# Designing a nanobody against a KEOPS Pcc1-like subunit

Our target is the KEOPS complex Pcc1-like subunit from Ignisphaera aggregans.

Target sequence: MNVVNTLSNKADLVLNLSGDECNMTEIIYNSIFAEVINPANVGKIITKITLDNCSIKIHVEADTISHLRAFLNSILYLINTSIGIIKIGKEFKQSQTQK

Starting nanobody, numbered sequentially along the chain: QVQLVESGGGSVQAGGSLRLSCAASGNTANVILLGWFRQAPGKEREGVAALIARTGDTYYADSVKGRFTVSLDNAKNTVYLQMNSLKPEDTALYYCAATELYDKHGLLSVGLYEYWGQGTQVTVSA

In silico complex, binder last:
């Protein structure tokens, strides 16, 4: 029997990028990886991040609910920002070609 | 489903060097940490060194700092442990380990690691 470190406050996030946006998945993964493994707030946090085809899955366990909420808010903010930057880049390219 | 196979163990006199190898195969894409652990007779398994696969950052137990170096060859999916200035106290069965979990305070904790090799024996004589 393997003994696994576990904490009482847990969450799972799943980001699925369907269709034409599947190629954004690796870009988003790379943009958040450092924050997932080394978040700014101190506290005991155990994380797992996986990339599988067009899907990113993040598992987090935290020692307090406050640390869990801070982690989730930070990661969701980064994910939303990354998606927004990619979409702005696509729109800028389209406006330069006029069609 | 990560498979790990250690090699390079053997007998050496105190002050000598050995280099351990660990070939990783299977679904290694999401492995975050690679580590070396050891278990001496009658003792619990303890962490020796760890490496973050994506960044190359390394971490060591105090007992081996300055003497051991962990490294990764991404092209070969092989992690190495260079052991210099060996002491009789380093005699142990050495295990390679890997995990998809990250805990910055538990990088050398046995319980964090999900995949294990069979071990390779290192014996250091006085």

Every structure and outcome here is a computer's prediction, and none is a laboratory measurement.

## CDR3, CDR1 and the target's strands

We begin with Y102E, which produces far looser predicted binding than the starting design. The binder's Tyr102, in CDR3, rests against target Ile37 and makes a backbone-to-backbone hydrogen bond with Thr47. With glutamate, the complex cannot be placed reliably. A charge is probably unwelcome beside that nonpolar isoleucine.

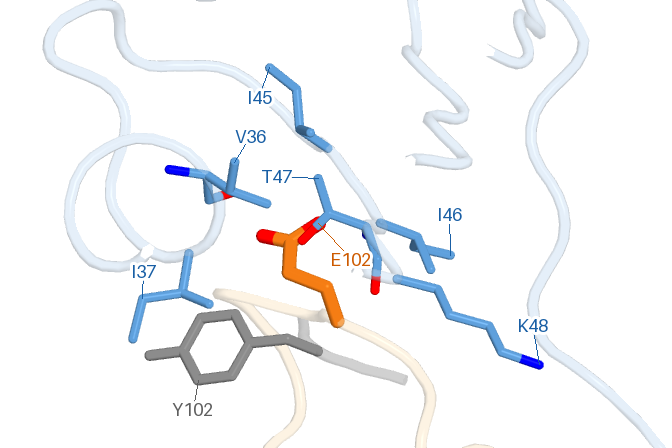
Y102E, laid onto the earlier design's pose near target Ile37 and Thr47, with the old side chain gray, the new one orange and target residues blue. The close-ups each come from a single predicted structure, whose polar contacts are dashed; the text follows the consensus of the predictions, so the two can differ.

Engineered into the same design, N30P is predicted to loosen binding. The binder's Asn30, in CDR1, touches target Thr50 and hydrogen-bonds to the backbone of Leu51. Proline leaves the binding arrangement uncertain, perhaps because it cannot donate a hydrogen bond and stiffens the loop.

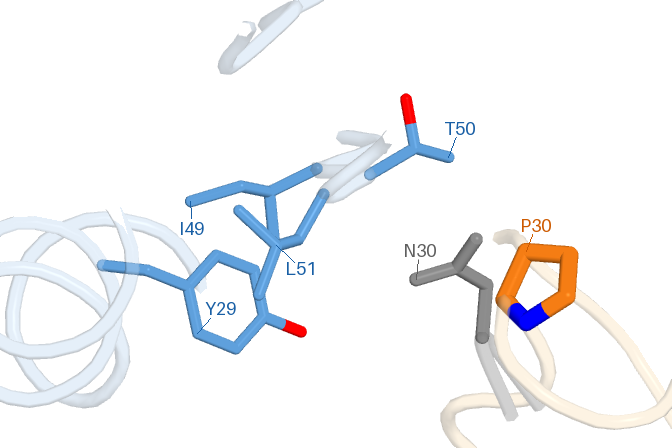
N30P beside target Thr50 and Leu51.

Candidate N30L/L101Y comes out as affinity-lowering in the prediction. Leucine removes the polar group at binder position 30, while a bulky ring replaces Leu101, which lay against target Lys48. No dependable complex emerges, and we cannot divide the blame.

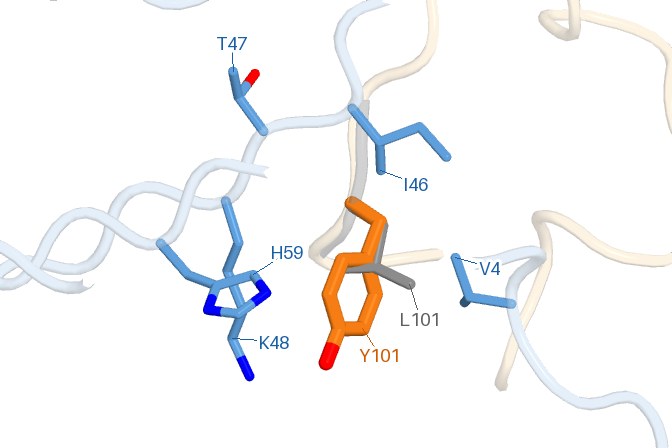
L101Y near target Ile46 and Lys48.

If the binder is given L101R, it is predicted to bind better. Where leucine touched target Lys48, arginine lies along Ile46, hydrogen-bonds to the backbone of Asn5 and forms a salt bridge with Glu61. A long carbon stem with a charged tip seems to suit this mixed surface. We carry L101R forward.

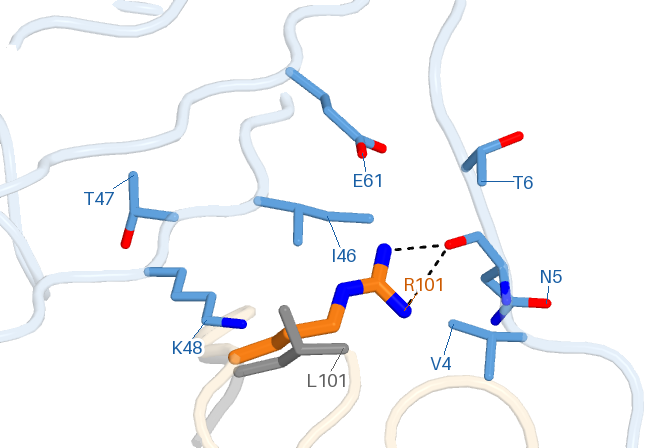
L101R among target Asn5, Ile46, Lys48 and Glu61.

Compared with this new best design, R54D/R101F produces much looser predicted binding. The binder's Arg54, in CDR2, leans on target Tyr29 and Phe33 and hydrogen-bonds to the target's own Asn30. Aspartate is short and oppositely charged, and phenylalanine at 101 cannot form the Glu61 salt bridge. Either could explain why no convincing complex appears.

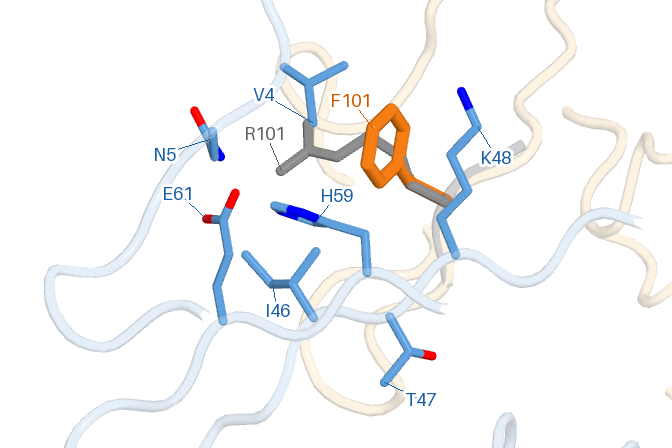
R101F near target Asn5, Ile46 and Glu61.

## The surface around target Ile46

Introduced into the best design so far, L112I tightens modelled binding. Leu112 in CDR3 only grazes target Asn5 and Ile46, whereas isoleucine settles against Ile46. The two side chains are the same size, so the gain presumably comes from where they branch. We keep it alongside L101R.

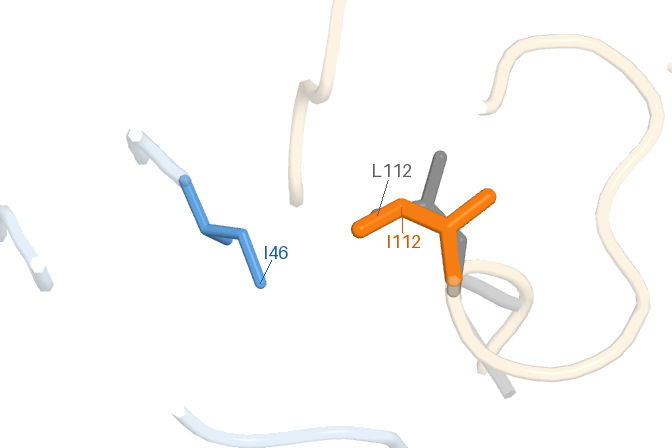
L112I beside target Ile46.

Candidate D103L/K104Q is predicted to lower affinity sharply. Leucine keeps Asp103's contact with target Ile46 and adds Val4, and binder Ile32 reaches target Ile37. But glutamine, though still touching target Asn38, loses Lys104's hydrogen bond to it, and binder Arg101 gives up a contact it had picked up with Val4. The new nonpolar contacts apparently cannot make up for the losses.

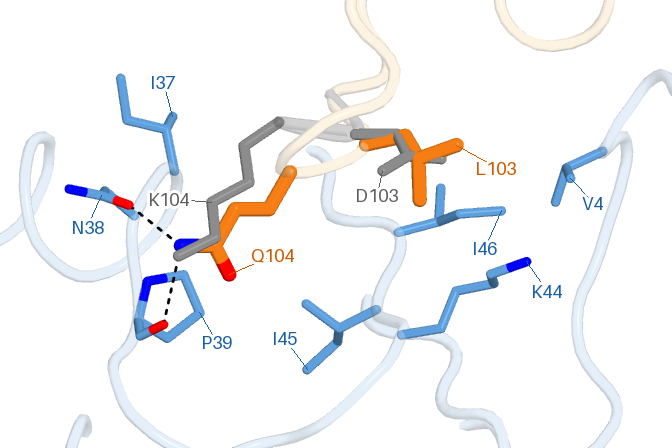
D103L/K104Q near target Val4, Asn38 and Ile46.

## The target's helix and N-terminal loop

Given N30Y/R54L, the binder is expected to bind far worse. Tyrosine puts a large ring where the binder's asparagine met target Thr50, and leucine cannot reproduce Arg54's hydrogen bond to Asn30 on the target helix. The placement becomes unreliable, so we cannot tell what either new residue touches.

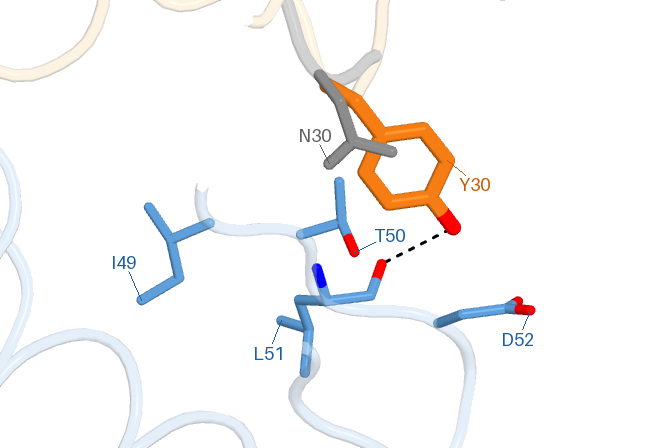
N30Y near target Thr50, Leu51 and Asp52.

Against the best design so far, G111S/I112Q produces much weaker computed binding. Serine preserves Gly111's backbone hydrogen bond with target Asn5 and adds another to that residue. Glutamine, however, leaves target Ile46 and merely brushes Val4, while binder Ile32 loses target Phe33. The lost hydrophobic contacts may outweigh the extra bond, though serine could carry its own cost.

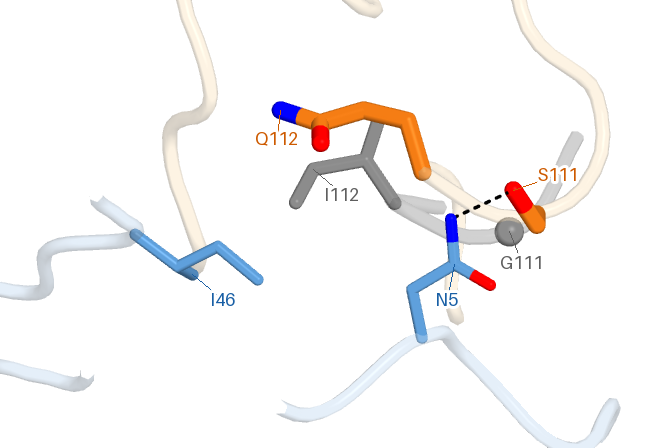
G111S/I112Q near target Asn5 and Ile46.

On its own, N30Y is predicted to loosen binding. Tyrosine retains the Thr50 contact and the hydrogen bond to target Leu51's backbone, and now lies against Leu51 too. Elsewhere, binder Arg101 loses target Val4, but the contacts offer no clear explanation. Since N30Y/R54L fares worse still, replacing Arg54 seems to add a penalty.

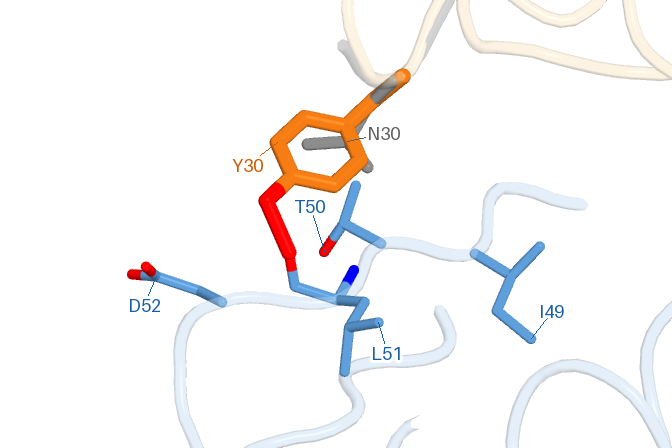
N30Y beside target Thr50 and Leu51.

Candidate K104R/E114D is computed to be strongly affinity-lowering. Both mutations preserve charge, yet no trustworthy complex results. Arginine changes the group that hydrogen-bonds to target Asn38, and aspartate shortens a residue that only skims Asn2 and Val4. Reach and shape may matter here as well as charge.

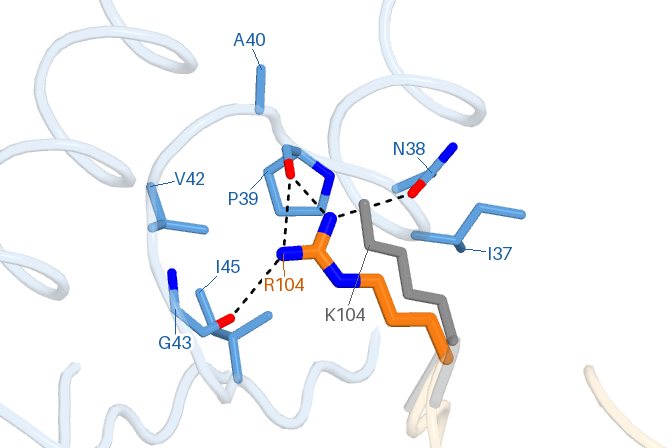
K104R near target Ile37, Asn38 and Pro39.

## Target Lys48, Ile46 and Glu61

If we give the binder E100H/S109L, it is expected to bind far worse. Histidine still touches target Lys48 but loses Glu100's salt bridge, and binder Ile32 comes away from target Phe33. Position 109 has no consistent contact as either serine or leucine. The missing charge pair is the natural suspect, although the leucine might disturb the loop.

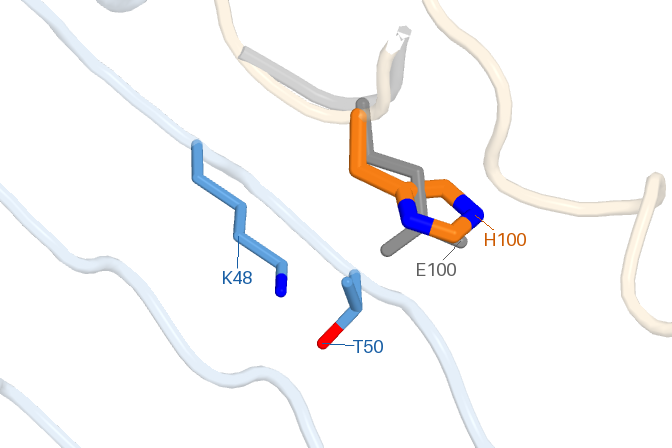
E100H near target Lys48 and Thr50.

Compared with the best design so far, I112V produces looser predicted binding. Valine branches like isoleucine but is one carbon shorter. It no longer reaches target Ile46 and makes only glancing contact with Asn5. Together with the leucine result, this suggests that length and branching both count.

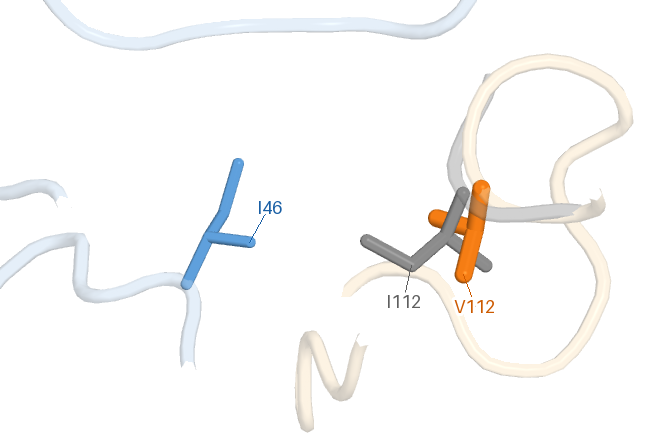
I112V beside target Ile46.

Built into the best design so far, R54Q/R101K greatly loosens modelled binding, and the arrangement is left in doubt. Glutamine shortens the side chain lying on target Tyr29 and Phe33. Lysine keeps the charge at 101 but lacks arginine's broad tip, which may be needed to engage both Glu61 and the Asn5 backbone. The two effects remain entangled.

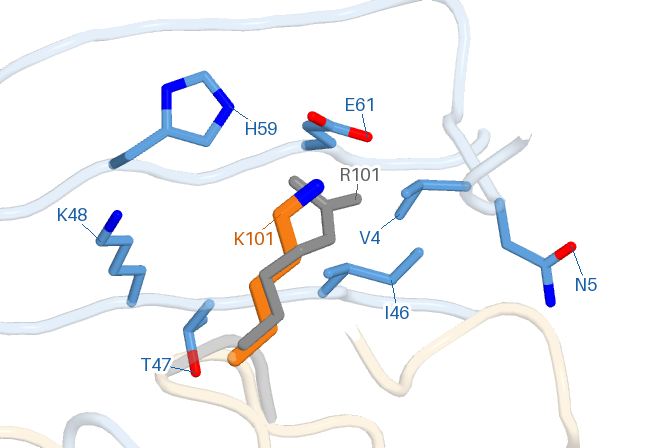
R101K near target Val4, Asn5, Ile46 and Glu61.

## Around target Phe33, Ile37 and Asn5

Candidate R54N/Y113A is also predicted to lower affinity steeply, with no reliable placement. Asparagine can hydrogen-bond but has little of arginine's reach across the target helix. Binder Tyr113 hardly meets target Val4, although its ring might support CDR3 itself. Arg54 looks valuable, but every replacement we have seen comes with another mutation.

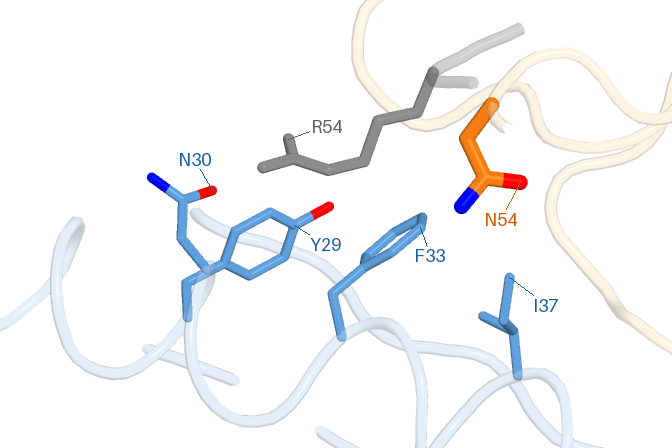
R54N near target Tyr29, Asn30 and Phe33.

With Y102Q, the binder is predicted to bind much worse. Glutamine, like glutamate, yields no dependable complex in place of the tyrosine that meets target Ile37 and Thr47. Because glutamine is neutral, charge cannot be the whole story. A flexible polar side chain seems a poor substitute for the ring.

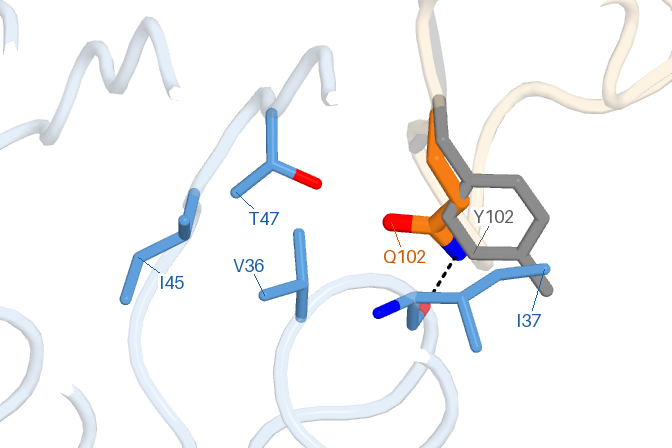
Y102Q near target Val36, Ile37 and Thr47.

Next, Y102S/G111N produces looser predicted binding than the best design so far. Serine keeps the Ile37 contact and the backbone bond with target Thr47, and adds a hydrogen bond to Ile37's backbone. Binder Ile32 and Ile52 also reach Ile37. Asparagine at 111 touches target Asn5 but loses glycine's backbone bond to it. Either mutation may be costly, though a small residue at 102 can evidently preserve the modelled arrangement.

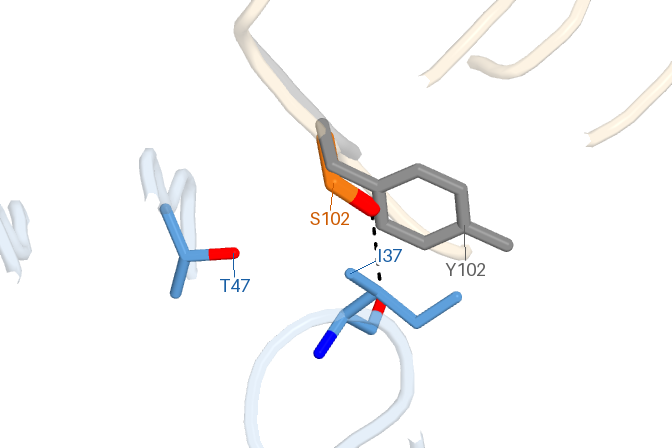
Y102S beside target Ile37 and Thr47.

Engineered in alone, G111V loosens computed binding. Valine keeps the backbone bond with target Asn5 and adds side-chain contact there, and binder Ile52 gains target Ile37. These contacts do not explain the decline. Perhaps the loop favors glycine's backbone freedom, which would fit the serine and asparagine candidates too.

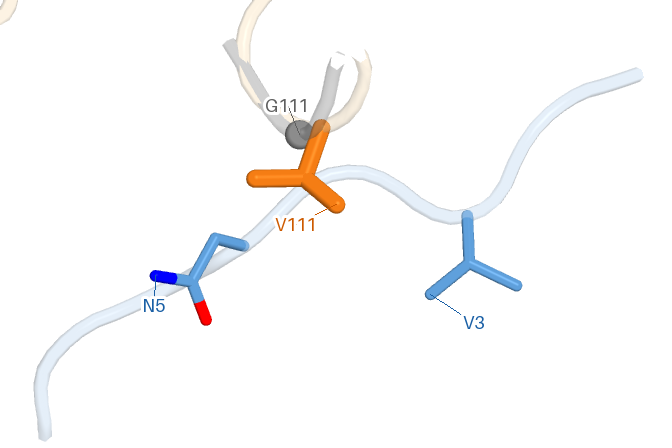
G111V near target Val3 and Asn5.

## Target Asp52 and the Gly43–Lys44 loop

Candidate N30H/H105Q is predicted to enhance affinity. Histidine at binder position 30 stays on target Thr50 and trades the hydrogen bond to Leu51's backbone for one to Asp52. Binder His105 has no stable partner, whereas glutamine hydrogen-bonds to the backbone of target Gly43 and rests on Lys44. Binder Ile52 also gains target Ile37, and Tyr102 gains Val36. Both new side chains find polar partners, so neither earns sole credit, and we keep both.

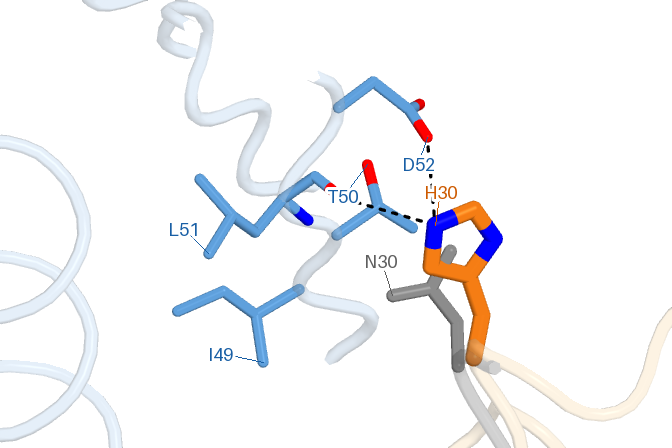
N30H near target Thr50, Leu51 and Asp52.

## What this target wants from a binder

The best design overall carries N30H/L101R/H105Q/L112I. Its interface is modelled with confidence, and its predicted binding is far better than that of the starting nanobody.

Final sequence: QVQLVESGGGSVQAGGSLRLSCAASGNTAHVILLGWFRQAPGKEREGVAALIARTGDTYYADSVKGRFTVSLDNAKNTVYLQMNSLKPEDTALYYCAATERYDKQGLLSVGIYEYWGQGTQVTVSA

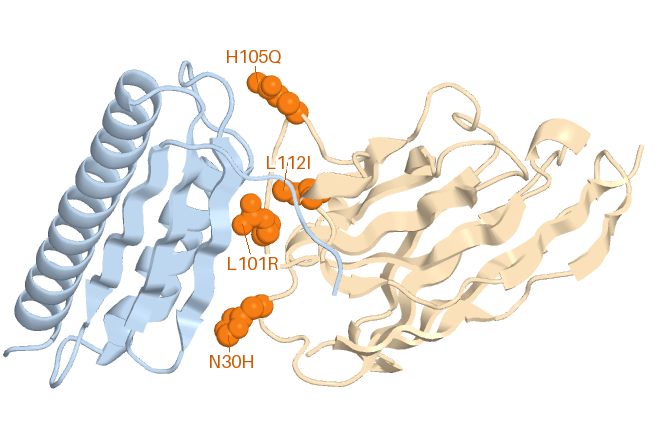
The whole final complex, with the target pale blue, the binder pale orange and side chains that differ from the start as orange spheres.

The predictions favor an interface carried largely by CDR3, with its clearest gains around target Ile46. They favor arginine at binder position 101, spanning that nonpolar surface to reach Glu61, and isoleucine at 112, where leucine and valine fit less well. Tyr102 suits target Val36 and Ile37 while its backbone pairs with Thr47, and glycine is preferred at 111, opposite Asn5.

On evidence from paired mutations, they also favor polar residues matched to specific target partners: Glu100 with Lys48, Asp103 with Lys44 (a salt bridge in the final model), Lys104 with Asn38, Gln105 with Gly43 and His30 with Asp52. The target helix is covered by the binder's long Arg54 and its nonpolar Ile32 and Ile52.

The predictions argue against glutamate or glutamine at 102, proline or tyrosine at 30, and a side chain at 111. Be wary of giving up a salt bridge, or of assuming that like charges are interchangeable. And judge an added contact by what happens to the whole interface, since several candidates gain contacts and are still predicted to bind worse.